# Substitutions in an antibody Fv modelled against a DUF3301 domain-containing protein

The target, a DUF3301 domain-containing protein from Gammaproteobacteria: MNEVLLFSLTIAIIAYWWYGTQCRETAIIEAKRLCGLDGLQFLDQTVELTKQWPSRNKHGSVCYCRSYTFEFTTTGEQRYQGRILIISGKIVKSDLDVYRIEY

The starting Fv, with heavy (HC) and light (LC) chains each numbered sequentially: VH: EVQLVQSGGGLVKPGGSLRLSCAASGITFSKYYLSWVRQAPGKGLEWVSVISDKGATHYADSVKGRFTISRDNSKNTLYLQMNSLRAEDTAVYYCARSKDSYYSGSGLDYWGQGTLVTVSS VL: DIQMTQSPSSLSASVGDRVTITCRASQSILNYLNWYQQKPGKAPKLLIYAADELESGVPSRFSGSGSETEFTLTISSLHPDDFATYYCQQYVNSPQLTFGQGTKVEIK

The predicted pose of the binder on its target:
């Protein structure tokens, strides 16, 4: 009985870690895309999970939400933030803070 | 009613120049990415250029250095200056607006009627 | 550069048939794929964005699926109005956009 519970918990922990790794890679790709569109310099080591929570999708099924932040620069002096929302492994929303281009 | 009205096409000799215009009514360009996409006769779609809401420009390798995209938000108009035209630039050119400048999954949701550019001796 | 390959290049089907068009990417593009419909002499029309999200005003018989490298557009029951050429388009490495070569759907 206890051994079955420990095995199931171990599998759940591995699945959680794997899902988190995949979500972070997805967030990095989206951050690169957003920065590329505006000619911004993405700071790739700055991608951080800031919030995660359960929710329900439009069909009533439970889904898991994750919010990531990342940093970027325009000319290298000022750092700005962007945000990426991932629901069930898919990017749902992303945006950048207001930024200024220094010439 | 939403319309993207294009103008400026025609016949030109190799090495010549043309300027395409795309004017919008019923929707705004000013906070959106704008693109040019072309289609050679009987062929598929090919991306040409994009300009961001802040004026950043990008070009396909096949047109880099020859074409210049620009916008005039006060006139709600998109332009494509085409120089050093080649026979392979012969196509119908479409202007298009993106759904959202920052939203993942953004596609080109409004298109002009298309303008034929023919480059021939 | 990311290559986008559609299959089939063309197909013929009867009204009411289920039609499936495949788009394959040369590398992972996550879900960064749009589908467009183009009728002869007209500009393309956006059908599906983000691989599986239906654009407003598009009939529910259209659906998209897939991720990573293989994507499908499905028309559950073909209508006479669905005679057109369909294009997939990736945007994972924006600002570069790549279209597939197109799939022509002919109604018998």
């Amino acid at each position: 009985m206890n051994e079955v519970l420990l095995f199931s918990l171990t599998i759940a922990i591995i699945a959680y870690w794997w899902y988190g790794t995949q979500c972070r890679e997805t967030a990095i790709i989206e951050a690169k895309r957003l920065c590329g569109l505006d000619g911004l310099q993405f700071l790739d080591q700055t991608v951080e999970l800031t919030k995660q929570w359960p929710s329900r999708n439009k069909h009533g099924s439970v889904c898991y939400c994750r919010s990531y932040t990342f940093e970027f620069t325009t000319t290298g002096e000022q750092r700005y933030q962007g945000r990426i929302l991932i629901i069930s492994g898919k990017i749902v929303k992303s945006d950048l803070d207001v930024y200024r281009i220094e010439y | 009613e939403v319309q993207l009205v294009q103008s400026g096409g025609g016949l030109v000799k190799p090495g010549g120049s043309l300027r395409l215009s795309c004017a919008a009514s019923g929707i705004t360009f000013s906070k959106y990415y704008l693109s040019w996409v072309r289609q050679a006769p009987g062929k598929g779609l090919e991306w040409v250029s994009v300009i961001s809401d802040k004026g950043a420009t990008h070009y396909a390798d096949s047109v880099k250095g020859r074409f210049t995209i620009s916008r005039d938000n006060s006139k709600n108009t998109l332009y494509l200056q085409m120089n050093s035209l080649r026979a392979e630039d012969t196509a119908v050119y479409y202007c298009a607006r993106s759904k959202d400048s920052y939203y993942s999954g953004s596609g080109l949701d409004y298109w002009g009627q298309g303008t034929l550019v023919t480059v021939s001796s | 550069d990311i290559q986008m390959t559609q299959s089939p290049s063309s197909l013929s089907a009867s009204v009411g048939d289920r039609v499936t068009i495949t788009c394959r990417a040369s590398q992972s593009i996550l879900n960064y794929l749009n589908w467009y419909q183009q009728k002869p002499g007209k500009a393309p029309k956006l059908l599906i964005y983000a691989a599986d999200e239906l654009e407003s005003g598009v009939p529910s018989r259209f659906s998209g699926s897939g991720s990573e490298t293989e994507f499908t557009l499905t028309i559950s029951s073909l209508h006479p109005d669905d005679f057109a050429t369909y294009y997939c388009q990736q945007y994972v490495n924006s600002p570069q956009l790549t279209f597939g070569q197109g799939t022509k759907v002919e109604i018998k």

Nothing was tested at the bench; all structures and effects on binding are a model's predictions.

## 1. LC Pro95Gln

LC Pro95Gln, in CDR-L3, was predicted to be neutral for binding. The proline had only grazed Gly36 and Leu37 in a target helix, whereas glutamine hydrogen-bonded to the Gly36 backbone. HC Ala56, His58 and Tyr102 also gained contacts. These additions brought no clear benefit, and the starting design remained the baseline.

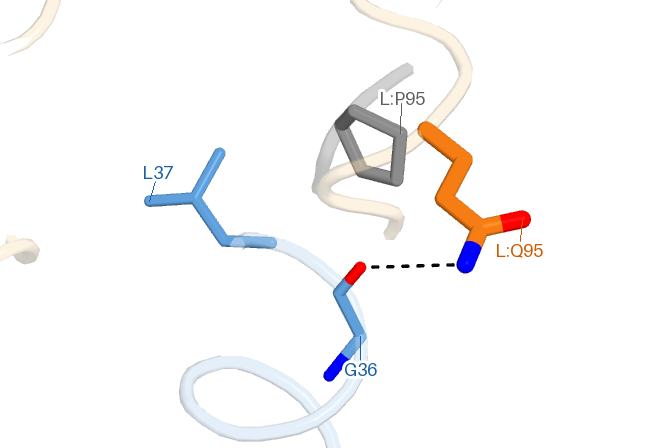
LC Pro95Gln beside target Gly36 and Leu37, with the old side chain in gray, the new one in orange and target residues in blue. The close-ups each come from a single predicted structure, whose polar contacts are dashed; the discussion ignores those that don't recur across predictions.

## 2. LC Val92Phe

The CDR-L3 substitution LC Val92Phe weakened predicted binding. Valine had lain at the fringe of target Ile29 and Arg33. The phenyl ring packed against Ile29, but LC Leu30 lost contact with target Thr26, suggesting that the ring disturbed its neighbors. Valine was retained.

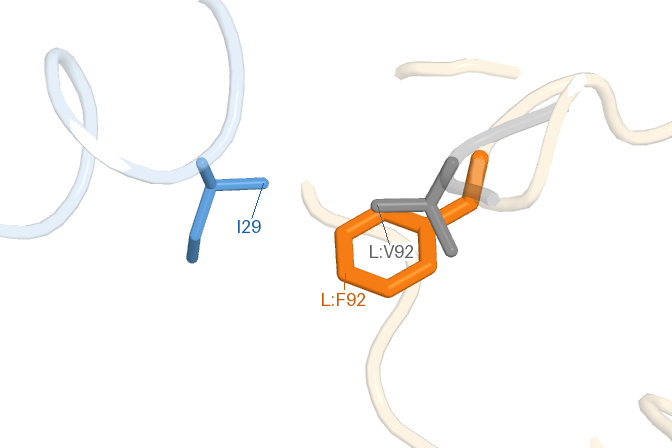
LC Val92Phe with target Ile29.

## 3. HC Ser106Leu and LC Asn31Thr

Relative to the baseline, HC Ser106Leu with LC Asn31Thr made the modelled interaction stronger. In CDR-H3, serine had made no lasting contact, while leucine reached target Leu37, a natural hydrophobic partner. In CDR-L1, threonine brushed target Lys90 much as asparagine had.

Elsewhere, the LC Ala50 backbone hydrogen-bonded to Lys90, LC Glu53 formed salt bridges with target Lys58 and Lys90, and LC Leu30 left target Thr26. The leucine packing was a plausible contributor, though neither substitution was tried alone. This variant became the baseline.

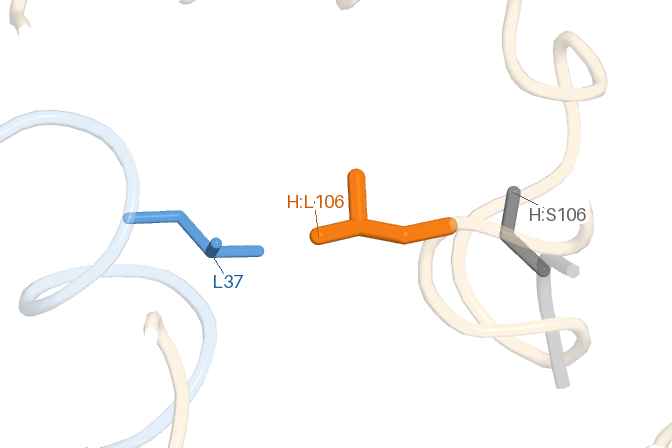
HC Ser106Leu with target Leu37.

## 4. HC Gly107Ala and LC Ser94Thr

With HC Gly107Ala and LC Ser94Thr, computed binding fell below the baseline. Neither residue at HC 107 engaged the target steadily. In CDR-L3, threonine preserved the serine's packing on target Arg33 and Leu37 and added a hydrogen bond to the Arg33 backbone. The contacts did not explain the decline, and both substitutions were dropped.

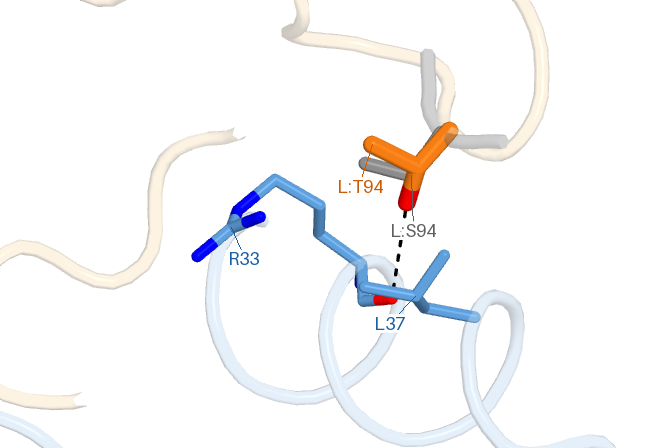
LC Ser94Thr with target Arg33 and Leu37.

## 5. LC Tyr32Trp

Assessed computationally, LC Tyr32Trp looked like a major downgrade. This CDR-L1 tyrosine had hydrogen-bonded to target Glu30 and packed between Arg33 in the helix and Ile91 in a strand. With tryptophan, no reliable binding arrangement emerged. The indole is larger and lacks the hydroxyl, so it probably suited neither the space nor the polar partner. Tyrosine stayed.

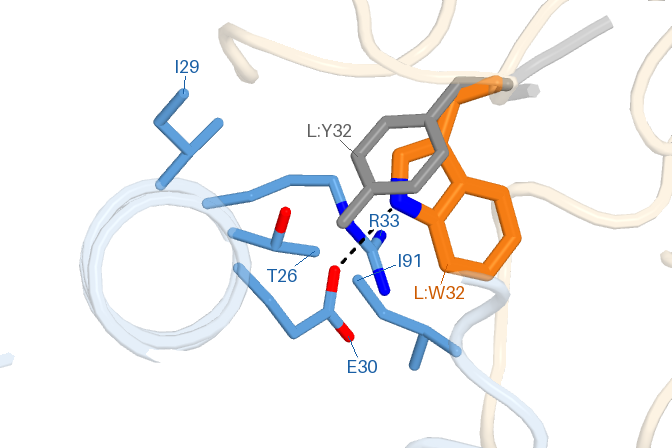
LC Tyr32Trp among target Thr26, Ile29, Glu30, Arg33 and Ile91.

## 6. LC Ser94Asp

LC Ser94Asp was predicted to be strongly unfavorable for binding. Serine had rested against target Arg33 and Leu37, but the aspartate variant could not be placed on the target with confidence. Although an acid might seem a good partner for arginine, stripping water from a carboxylate beside Leu37 may have cost too much. The baseline stood.

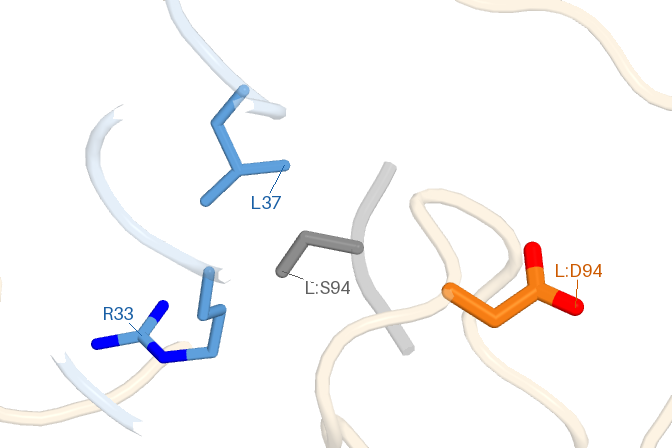
LC Ser94Asp with target Arg33 and Leu37.

## 7. HC Tyr102Ile and LC Leu30Phe

HC Tyr102Ile in CDR-H3, paired with LC Leu30Phe in CDR-L1, weakened modelled binding. Isoleucine kept the backbone hydrogen bond to target Arg33 and the packing on Leu34, but no longer reached the target's strand residues Ser94 and Asp95. Phenylalanine added target Thr26 to the leucine's contact with Ile29, and LC Tyr32 also met Ile29.

However, LC Ala50 lost its bond to target Lys90, and LC Ser94 its packing on Arg33. The losses apparently outweighed the gains, and neither substitution was kept.

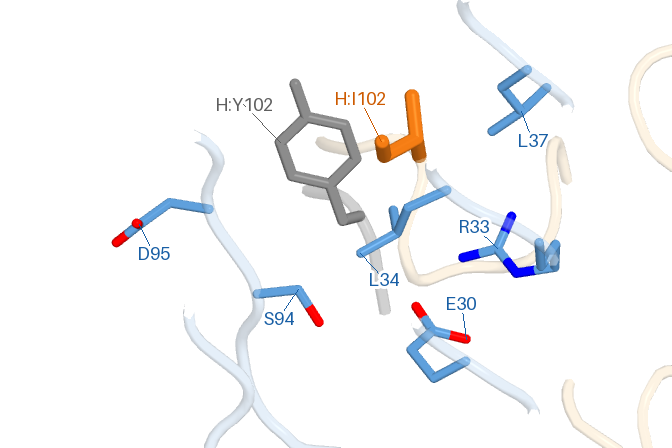
HC Tyr102Ile near target Arg33, Leu34, Ser94 and Asp95.

## 8. LC Glu53Asp and LC Val92Leu

Against the baseline, LC Glu53Asp and LC Val92Leu together strengthened the predicted interaction. The shorter acid in CDR-L2 kept the salt bridge to target Lys90 and gave up the one to Lys58. Leucine, like valine, only skimmed target Ile29 and Arg33. No new contact accounted for the gain, which could not be assigned to either substitution. Both entered the baseline.

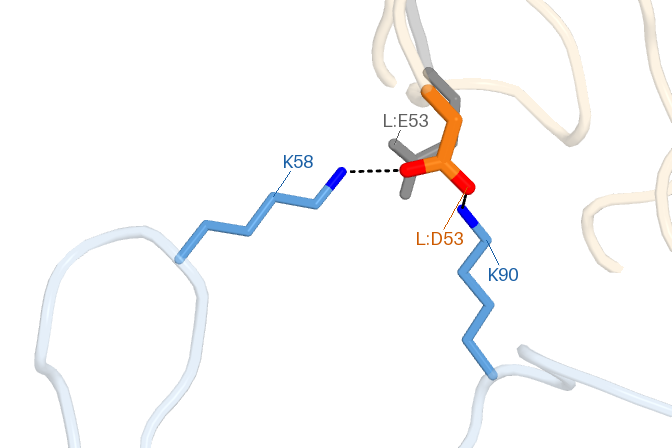
LC Glu53Asp with target Lys58 and Lys90.

## 9. LC Ser94Thr and LC Pro95Gln

With LC Ser94Thr and LC Pro95Gln combined, computed binding stayed about level. Threonine packed on target Arg33 and Leu37 as serine had. Glutamine exchanged the proline's slight contact with Leu37 for one with Gly36, without the hydrogen bond seen in variant 1. LC Tyr32 gained packing on target Glu30, while HC Tyr102 lost its hold on Arg33 and Leu34. The pair was not adopted.

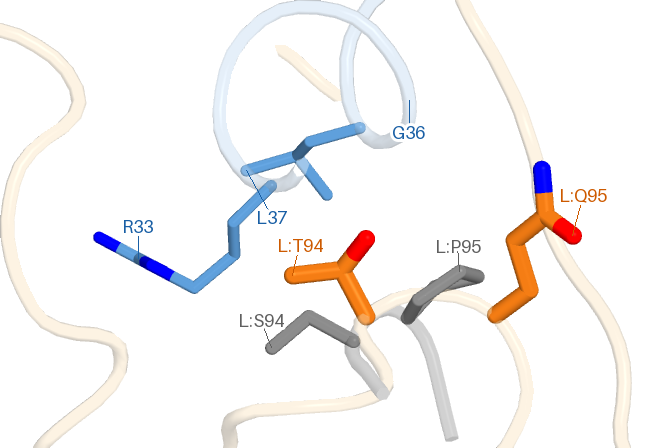
LC Ser94Thr and LC Pro95Gln with target Arg33, Gly36 and Leu37.

## 10. LC Thr31Asp and LC Asp52Tyr

In the model, LC Thr31Asp with LC Asp52Tyr amounted to a severe downgrade. Threonine had by now packed on target Lys90, but its aspartate replacement hardly reached the lysine. Tyrosine in CDR-L2 offered packing in place of the Asp52 salt bridge to Lys90. The LC Ala50 hydrogen bond also disappeared, while HC Tyr102 gained contact with target Ser94. Moving the acid seemed to dismantle the polar network around the lysine, and the variant was discarded.

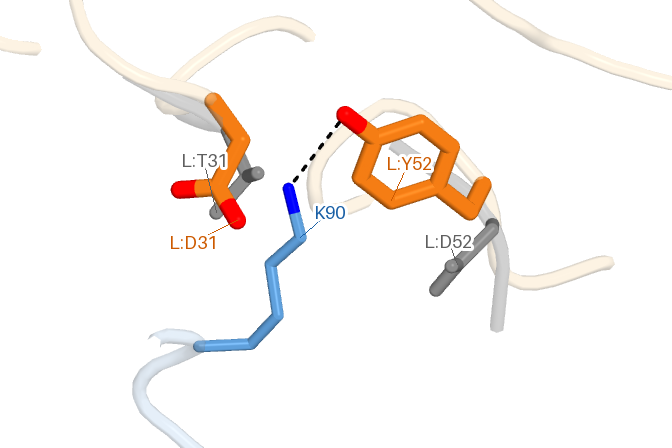
LC Asp52Tyr and LC Thr31Asp around target Lys90.

## 11. HC Tyr102His and LC Thr31Glu

The combination of HC Tyr102His and LC Thr31Glu was computed to be unfavorable. Histidine left the tyrosine's helix partners, target Arg33 and Leu34, making a backbone hydrogen bond to target Ser94 and packing on Asp95 and Leu96. Glutamate lay against target Lys90 as threonine had, without forming a salt bridge. Either the lost helix contacts or the unpaired charge could have been responsible. Neither substitution was carried forward.

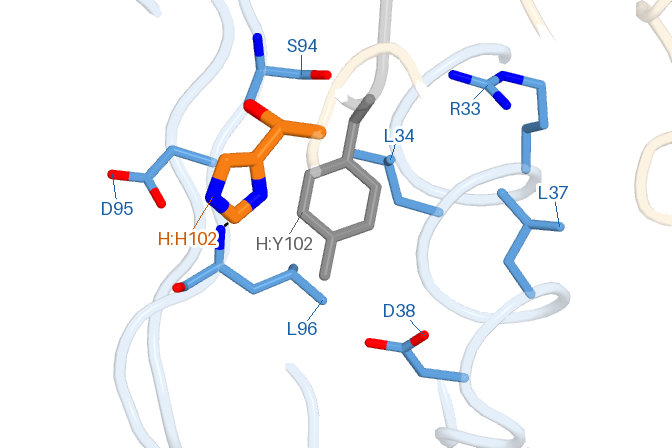
HC Tyr102His near target Arg33, Leu34, Ser94, Asp95 and Leu96.

## 12. LC Asn93Asp

The CDR-L3 substitution LC Asn93Asp left predicted binding essentially as it was. Neither side chain made a persistent target contact, which probably explains why an acid was tolerated here but not at neighboring LC 94. Asparagine was retained.

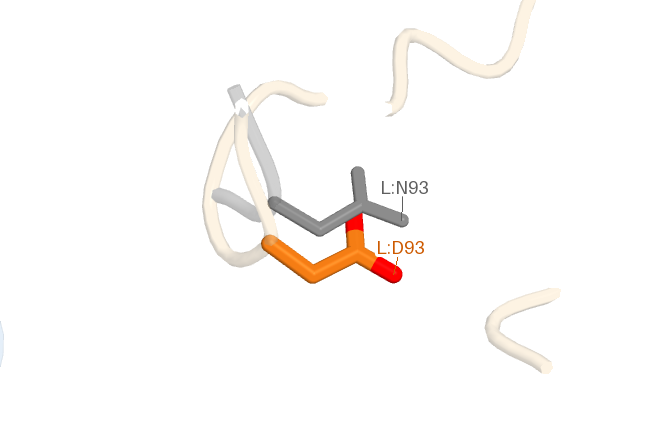
LC Asn93Asp, with no target residue close enough to be drawn.

## 13. LC Pro95Gln

Compared with the baseline from variant 8, LC Pro95Gln made the modelled interaction stronger. Proline had grazed target Leu37; glutamine packed on Gly36 and hydrogen-bonded to its backbone, which is accessible because glycine has no side chain. LC Ser94 switched from packing on target Arg33 to hydrogen-bonding with it.

Since the Gly36 bond had also formed in the neutral variant 1, the benefit evidently depended on context. Variant 9 differed only by LC Thr94, which therefore appeared to cancel the gain. Glutamine joined the baseline.

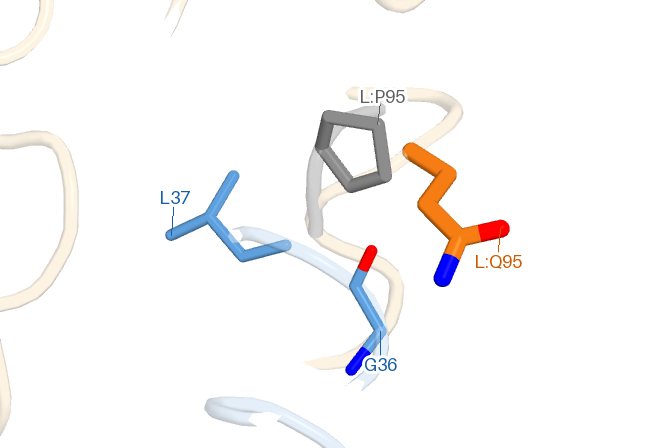
LC Pro95Gln with target Gly36 and Leu37.

## 14. LC Asp52Leu

With LC Asp52Leu, predicted binding dropped. The salt bridge to target Lys90 gave way to a marginal contact, and the LC Ala50 hydrogen bond was lost again. LC Ser94 shifted its bond to the backbone of target Arg33. This single substitution supported the inference from variant 10 that the position needed its charge, and aspartate stayed.

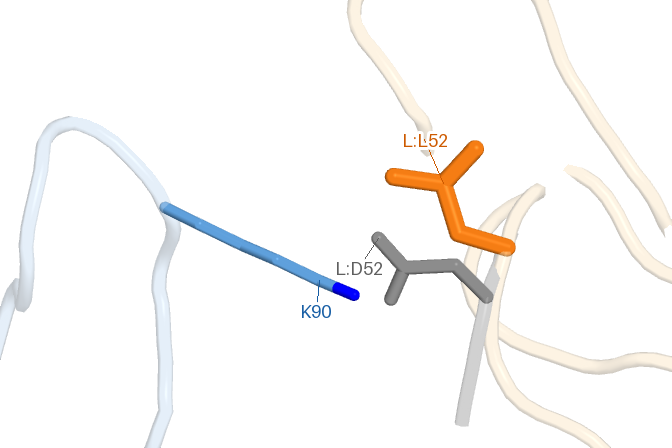
LC Asp52Leu with target Lys90.

## 15. LC Asp53Arg and LC Ser94Val

On computational assessment, LC Asp53Arg with LC Ser94Val looked like a downgrade. Arginine replaced the salt bridge to target Lys90 with a hydrogen bond to the Ile91 backbone, and LC Ala50 lost its bond to the lysine. Valine packed on target Arg33, Gly36 and Leu37 but lacked the serine hydroxyl that had bonded to Arg33. Either loss of polar pairing could have mattered, and both substitutions were set aside.

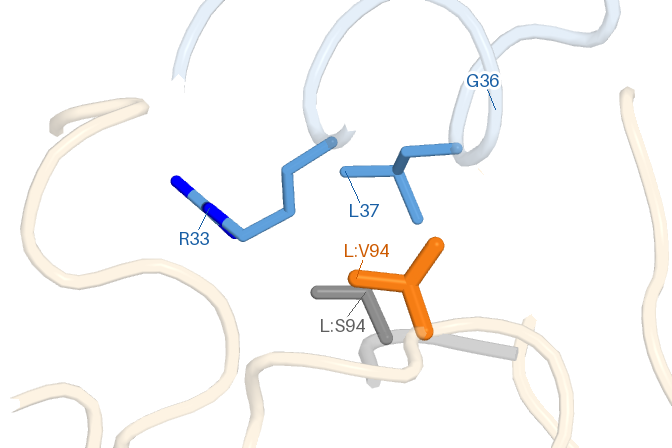
LC Ser94Val with target Arg33, Gly36 and Leu37.

## The final design

Variant 13 was the best overall, with a confidently modelled interface and much stronger predicted binding than the start. It carried HC Ser106Leu and LC Asn31Thr, Glu53Asp, Val92Leu and Pro95Gln.

Its sequence: VH: EVQLVQSGGGLVKPGGSLRLSCAASGITFSKYYLSWVRQAPGKGLEWVSVISDKGATHYADSVKGRFTISRDNSKNTLYLQMNSLRAEDTAVYYCARSKDSYYSGLGLDYWGQGTLVTVSS VL: DIQMTQSPSSLSASVGDRVTITCRASQSILTYLNWYQQKPGKAPKLLIYAADDLESGVPSRFSGSGSETEFTLTISSLHPDDFATYYCQQYLNSQQLTFGQGTKVEIK

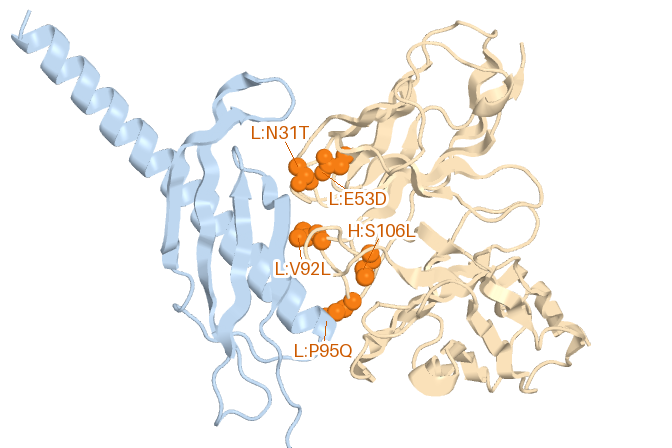
The final complex, with the target in pale blue, the binder in pale orange and side chains differing from the start as orange spheres.

## What the target asks of a binder

Along the target helix, the predictions favored tyrosine at LC 32 against Glu30 and Arg33, a small hydroxyl side chain at LC 94 beside Arg33, and glutamine at LC 95 for the Gly36 backbone. The best designs also had leucine at HC 106 on Leu37 and tyrosine at HC 102 spanning helix and strand, though these were varied only in pairs. HC Tyr33, bonded to target Asp38, and HC His58, bonded to the helix backbone, were never varied.

At target Lys90, the predictions favored aspartates at LC 52 and 53, together with the LC Ala50 backbone bond. They argued against removing those charges, adding an acid at LC 94, or placing tryptophan at LC 32 or phenylalanine at LC 92.